Side-chain changes in a minibinder against CXXC motif containing zinc binding protein

The target is isoform 2 of the CXXC motif containing zinc binding protein from Euteleostomi, possibly a single domain of it. The site runs along an exposed β-strand near its N-terminus and takes in neighboring strands and loops.

Target sequence: MGKIALQLKATLENVTNLRPVGEDFRWYLKMKCGNCGEISEKWQYIRLMDSVALKGGRGSASMVQKCKLCARENSIDILSSTIKAYNAEDNEKFKTIVEFECRGLEPVDFQPQAGFAADGVESGTVFSDINLQEKAHVFSSYNCFLQEGTQVWENDMIFLVRRPRDGV

Starting binder, 74 residues: QEYYVIHLKPYYSIFINAVFVNLDDGGESKEENERRIKEKDAEYEEELPEFEKMRKERKKKNEELKKILEEMLQ

Predicted complex (target, then binder):
Amino acid sequence: MGKIALQLKATLENVTNLRPVGEDFRWYLKMKCGNCGEISEKWQYIRLMDSVALKGGRGSASMVQKCKLCARENSIDILSSTIKAYNAEDNEKFKTIVEFECRGLEPVDFQPQAGFAADGVESGTVFSDINLQEKAHVFSSYNCFLQEGTQVWENDMIFLVRRPRDGV
Amino acid sequence: QEYYVIHLKPYYSIFINAVFVNLDDGGESKEENERRIKEKDAEYEEELPEFEKMRKERKKKNEELKKILEEMLQ
């Protein structure tokens, strides 16, 4: 039984405040039974919103699981107070983004998936529902439209292109 | 006078890796944590060049578009 931290290391381009969002955020883990060493064959997820009472009045956990091999009853709990964003100043350093209280389970692998949010460093634009499953990255595209006058975009970089006088 | 407004957004990208660290203060935990971090860092460094290649290609395309737009404004 003990506390285990999940540390994230990221290379960020123009991004800050990378964070899991919501009590329904899915932490996909592979876990090892501390008694027999059996590692789950499939990814399992746990969420803050899920709660299971522990025996003996010891509170609750995010998941309670009986090992299929040795029948030991194990648990893991997400410590909500430990959830932190990964910021631009953390770039290329491991930083703890969440801690787990583990009883008989040991998380051994993490697969980030959907549910992350992040902000643009310069623009402040909020990007939500970011999927990081395959070390994904967020791209933006440009748009072209006709507009009279000069316009300043608060969250994005823009250029004004004059209409050619000769119609070319 | 009419204008075309081209919205050029900067590229945003994220490349990540993660590691589990046991917070128990035992000496065995400290050594195991260092080993796990080293392994994950090695995986990170092995994959980072492909991410950097993709990033450089997109940055190059953005700079080319920016130059084209700047010439049209001059």

The binder pairs a strand with target residues Lys3 to Glu13, rests a helix against the same region, and lays its N-terminal loop along the target's C-terminal stretch. All complexes described here are computational models, and every binding outcome is predicted from them rather than measured. Each mutant is compared with the reference, the best design up to that point. All mutations are in the binder.

Glu47→Pro is predicted to impair binding severely. In the binder's helix, Glu47 forms a salt bridge with target Lys135, whereas the mutant cannot be placed on the target with confidence. Proline removes the charge and lacks the amide hydrogen a helix needs, so distortion of the helix is a plausible cause.

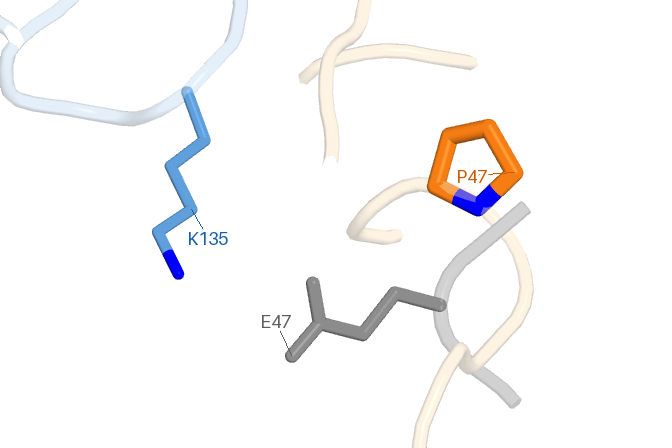
Glu47→Pro beside target Lys135, with the old side chain in gray, the new one in orange and target residues in blue. These views use one predicted model apiece and draw its polar contacts as dashes; only those that persist from model to model count as bonds in the text.

Phe15→Trp, in the binder's strand, is also predicted to impair binding. Both residues pair with the backbone of target Thr11 and lie against Lys135. Elsewhere, binder Tyr4, Asp41 and Tyr44 lose contact with target Leu146, Phe94 and Ala10, respectively, suggesting that the larger ring unsettles the fit.

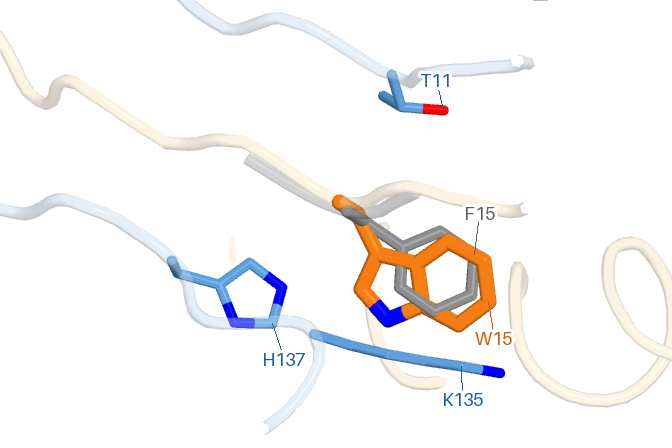
Phe15→Trp with target Thr11, Lys135 and His137.

For Leu23→Val, just past the strand, predicted binding is weaker. Valine keeps leucine's backbone bond to target Lys3 and its contacts with Lys3, Ala5 and Glu99, and adds Ile4, while binder Val5 loses target Leu160. These changes offer no clear explanation, though a short, β-branched side chain may fit less well here.

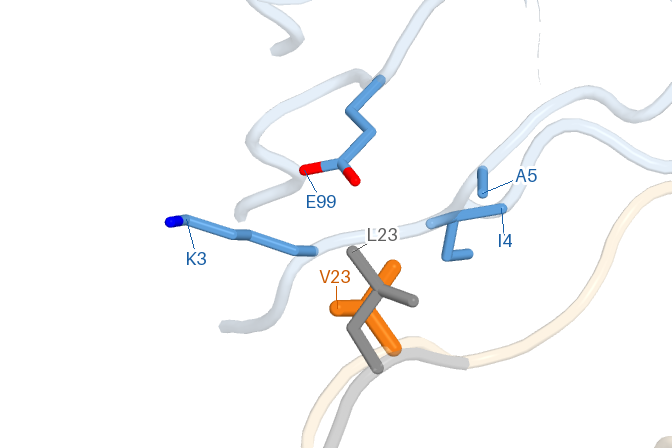
Leu23→Val with target Lys3, Ile4, Ala5 and Glu99.

Met54→Gln leaves predicted binding about the same. Neither side chain makes lasting contact with the target from this helix position, which probably explains the tolerance. Contacts along the binder's strand shift a little, with target Lys135 passing from binder Phe15 to Ile16.

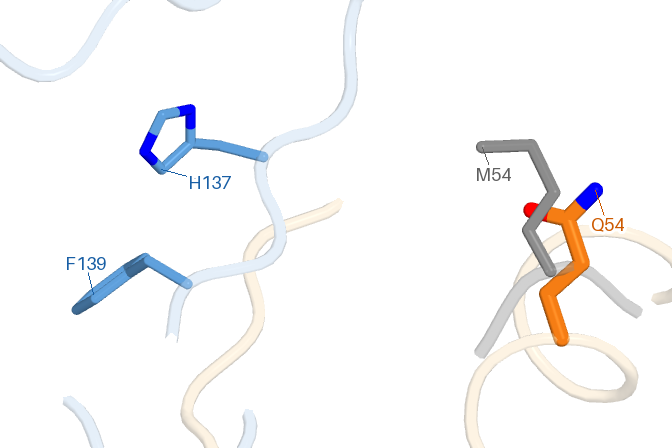
Met54→Gln near target His137 and Phe139.

Tyr3→Ile, in the N-terminal loop, is predicted to impair binding. Tyrosine rests against target Arg162, whereas isoleucine finds no steady partner, and binder Val5 loses target Leu160. An aromatic ring suits the flat guanidinium group of arginine, so losing it may loosen the loop in this arrangement.

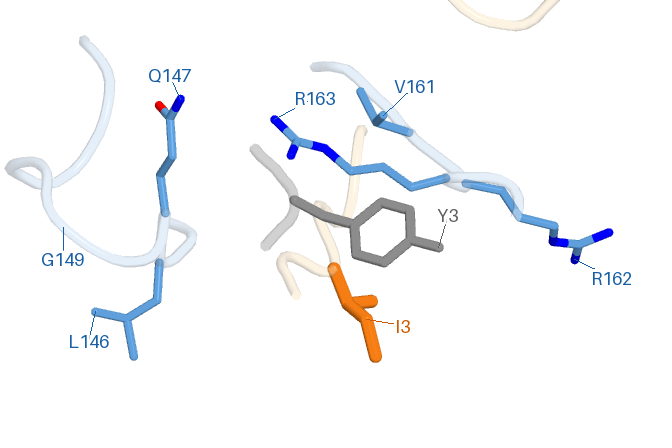
Tyr3→Ile near target Leu146, Val161, Arg162 and Arg163.

With Ser13→Asp, the model again predicts impaired binding. Besides pairing with the backbone of target Glu13, this strand serine makes a further hydrogen bond to that residue. Aspartate keeps the pairing and touches Glu13 and Val138, but loses the extra bond. Placing a carboxylate beside a glutamate probably adds repulsion as well.

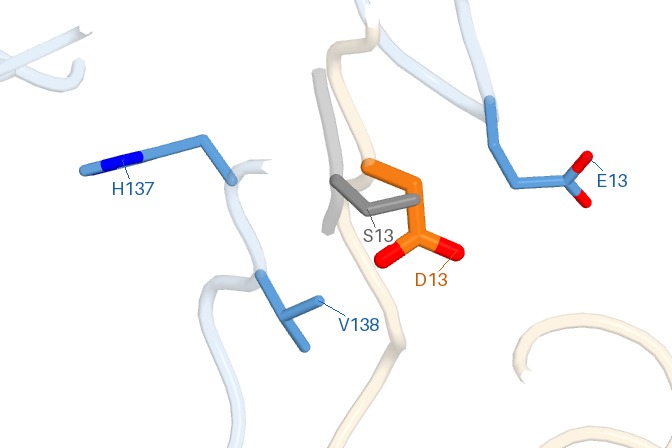
Ser13→Asp with target Glu13, His137 and Val138.

Ile16→Trp is predicted to improve binding. From the strand, isoleucine occupies a hydrophobic patch formed by target Leu8, Ala10, Pro112 and Leu132. Tryptophan keeps these contacts, reaches Lys135, hydrogen-bonds to the backbone of Leu132 and Glu134, and pairs its own backbone with Lys135. Binder Asn17 also gains a hydrogen bond to target Lys135, although the N-terminal loop loses some hold on Arg163. A large ring bearing a hydrogen-bond donor appears to suit a nonpolar pocket rimmed by exposed backbone. This mutant becomes the reference.

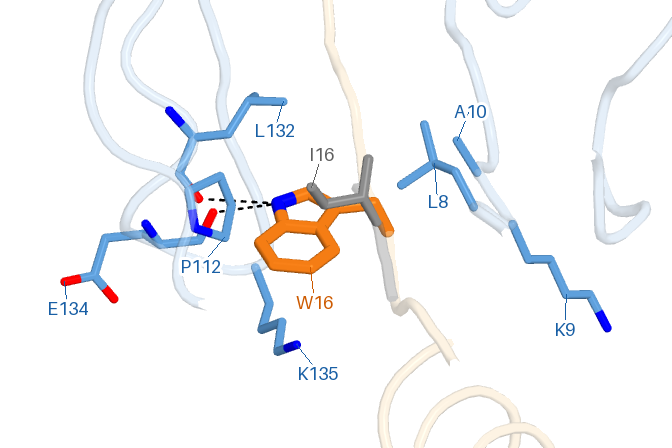
Ile16→Trp with target Leu8, Ala10, Pro112, Leu132, Glu134 and Lys135.

Tyr11→Arg, at the start of the strand, is predicted to improve binding further. Tyrosine offers only a backbone hydrogen bond to target Asn14. Arginine keeps it and forms salt bridges with target Glu122 and Asp156. Binder Pro10 gains contact with target Val138, while binder Tyr12 loses its hydrogen bond to target Ser123. The benefit probably comes from bringing a long, positive side chain to an acidic patch. The reference now carries Tyr11→Arg/Ile16→Trp.

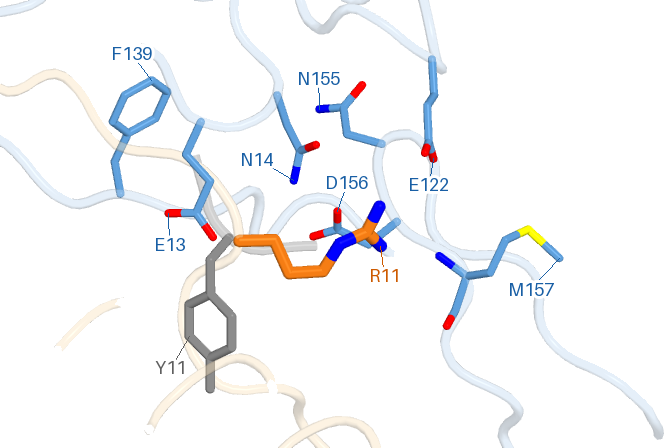
Tyr11→Arg with target Asn14, Glu122 and Asp156.

Glu2→Gln has no appreciable effect on predicted binding. The salt bridge from this loop position to target Arg163 is already absent in the reference, where Glu2 only grazes Val161 and Arg162. Glutamine merely brushes Arg162, so the charge seems to contribute little.

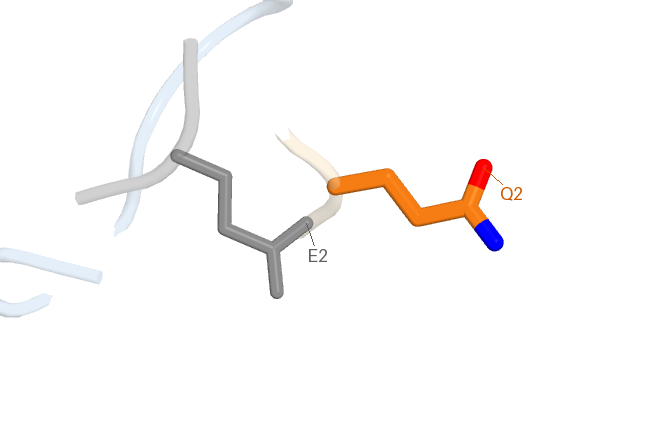
Glu2→Gln, with the old binder laid onto the new pose and no target residue close enough to be drawn.

Predicted binding is essentially unchanged by Leu69→Ile, late in the helix. Leucine has no persistent contact in the reference, and isoleucine meets target Ile158. Binder Arg11 also picks up target Asn155, but these additions are apparently too minor to matter.

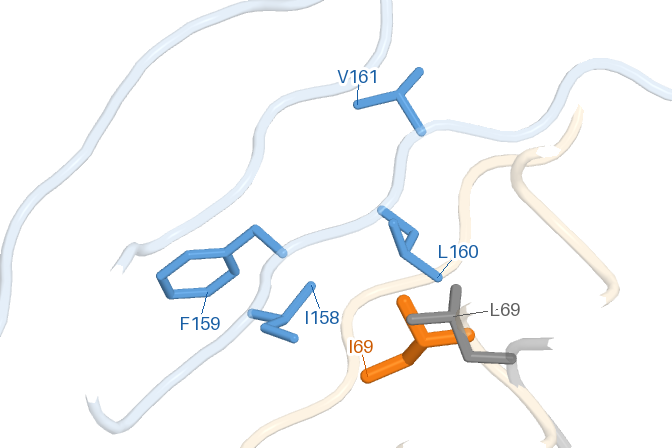
Leu69→Ile with target Ile158, Phe159, Leu160 and Val161.

Phe20→Tyr is predicted to bind about as well as the reference. This strand phenylalanine sits among target Ile4, Leu6, Leu29 and Pro107 to Phe110. Tyrosine keeps most of that environment, losing Leu29 and gaining a hydrogen bond to the backbone of Asp109. Farther away, binder Arg11 and Tyr12 gain polar contacts with target Glu154. The new bonds may only offset the cost of burying a hydroxyl.

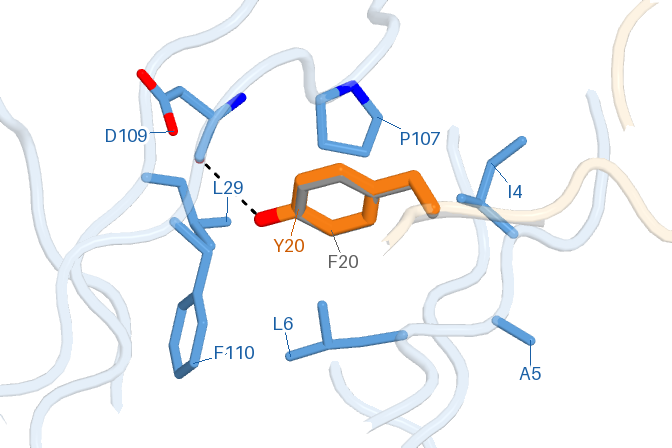
Phe20→Tyr with target Ile4, Leu6, Leu29, Pro107, Asp109 and Phe110.

Leu23→Gln is neutral in the prediction. Glutamine preserves the backbone bond to target Lys3 and the contacts with Lys3 and Ala5, and replaces simple contact with Glu99 by a hydrogen bond. Set beside the valine result, obtained on an earlier reference, this suggests that reach or shape matters more here than hydrophobicity.

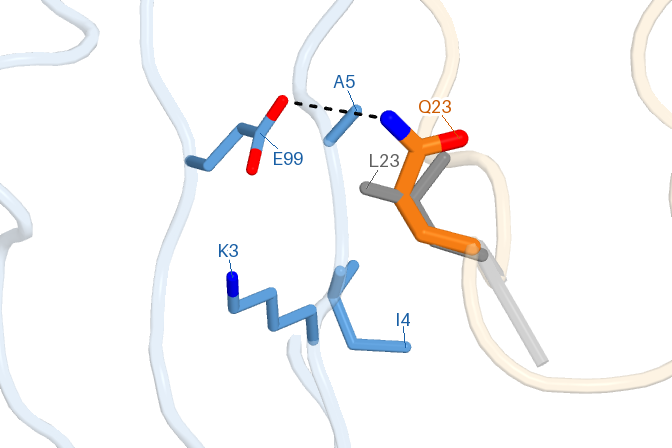
Leu23→Gln with target Lys3, Ile4, Ala5 and Glu99.

Leu8→Met neither improves nor impairs predicted binding. Leucine in this loop lies against target Ile158, while methionine only skims Asn155, Asp156 and Met157. The Ile158 contact therefore seems dispensable.

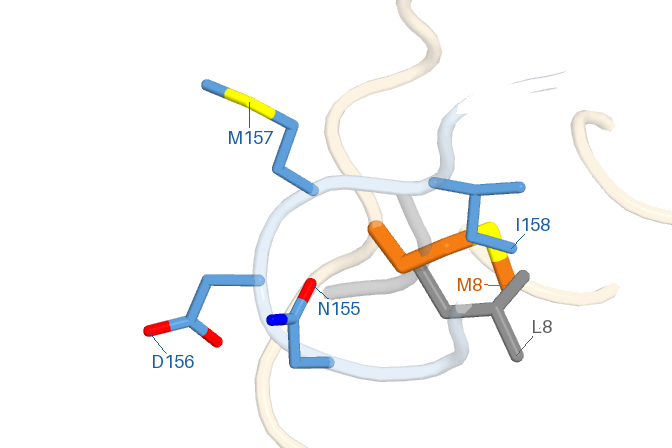
Leu8→Met with target Asn155, Asp156, Met157 and Ile158.

For Leu48→His, in the helix, the prediction shows no real change. Leucine leans on target Thr11, and histidine hydrogen-bonds to it instead. Threonine has both a methyl and a hydroxyl group, which may let it accept either partner.

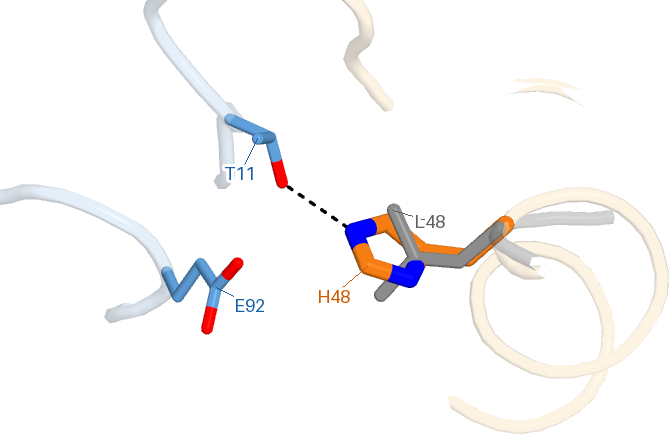
Leu48→His with target Thr11 and Glu92.

Asn22→Asp, at the end of the strand, keeps predicted binding level with the reference. Asparagine makes only glancing contact with target Lys3 and Ile4. Aspartate settles against Ile4 but forms no salt bridge with Lys3, so its charge appears to go unused. Binder Glu2 regains backbone pairing with target Arg163, while binder Leu8 loses target Ile158.

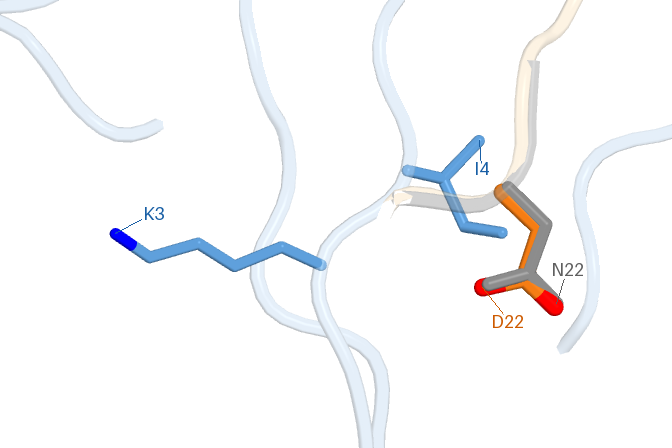
Asn22→Asp with target Lys3 and Ile4.

Tyr3→Val makes little difference to predicted binding. In this reference, Tyr3 no longer rests on target Arg162 and only brushes Leu160 and Val161, and valine is similarly loose near Leu146, Phe159 and Leu160. This may explain the contrast with isoleucine, which replaced the ring while it still had a partner.

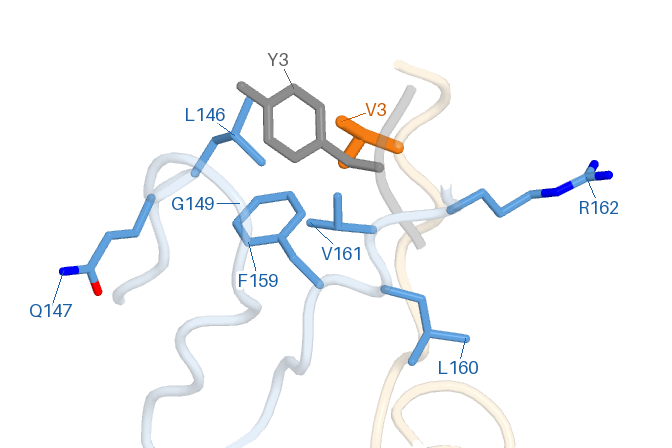
Tyr3→Val near target Leu146, Phe159, Leu160, Val161 and Arg162.

Asn22→His is predicted to leave binding much as it is. Unlike the loosely placed asparagine, histidine contacts target Ile4 and hydrogen-bonds to Glu106. However, binder Arg36 loses its salt bridge to that glutamate, so one interaction probably just substitutes for another.

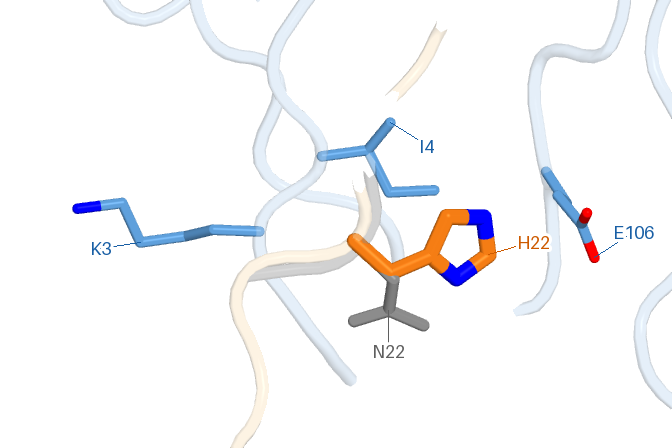
Asn22→His with target Lys3, Ile4 and Glu106.

The best design overall is Tyr11→Arg/Ile16→Trp, which is predicted to bind far better than the starting binder and has a confidently modeled interface. Its strand pairs with the target's N-terminal strand and also with Lys135, His137 and Phe139, while the binder's first few residues no longer make steady contact.

Final binder: QEYYVIHLKPRYSIFWNAVFVNLDDGGESKEENERRIKEKDAEYEEELPEFEKMRKERKKKNEELKKILEEMLQ

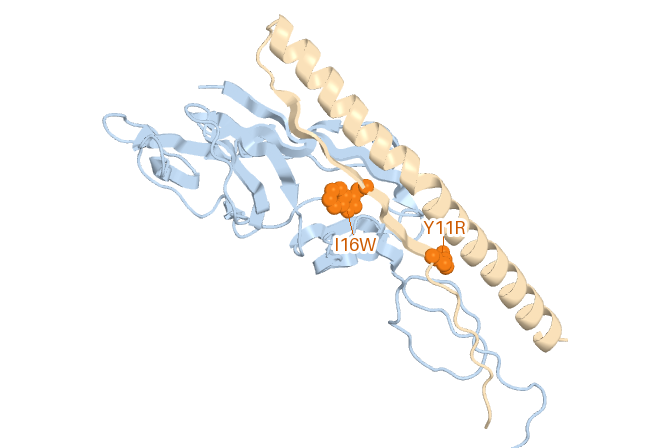
The whole final complex, with the target in pale blue, the binder in pale orange and the side chains that differ from the start as orange spheres.

For this target, the predictions favor a binder strand that pairs with the backbone from Lys3 to Glu13 and fills the pockets alongside it. Binder position 16 is best served by tryptophan, which covers the patch at target Leu8, Ala10, Pro112 and Leu132 and bonds to nearby backbone. Position 11 favors arginine facing target Glu122 and Asp156. Position 20 accepts phenylalanine or tyrosine, position 15 prefers phenylalanine to tryptophan, position 13 suits a small, neutral hydrogen-bonding residue, and position 23 takes leucine or glutamine. Binder Tyr12, Ile14 and Val19 add nonpolar contacts, and Arg36, Asp41 and Tyr44 add polar ones from the helix, although none of these was varied.

The predictions argue against proline at helix position 47, an acid facing target Glu13, valine at position 23, and replacing Tyr3 while it rests on target Arg162. Binder positions 2, 8, 22, 48, 54 and 69 tolerate the substitutions tried, with no predicted gain even where a new contact forms.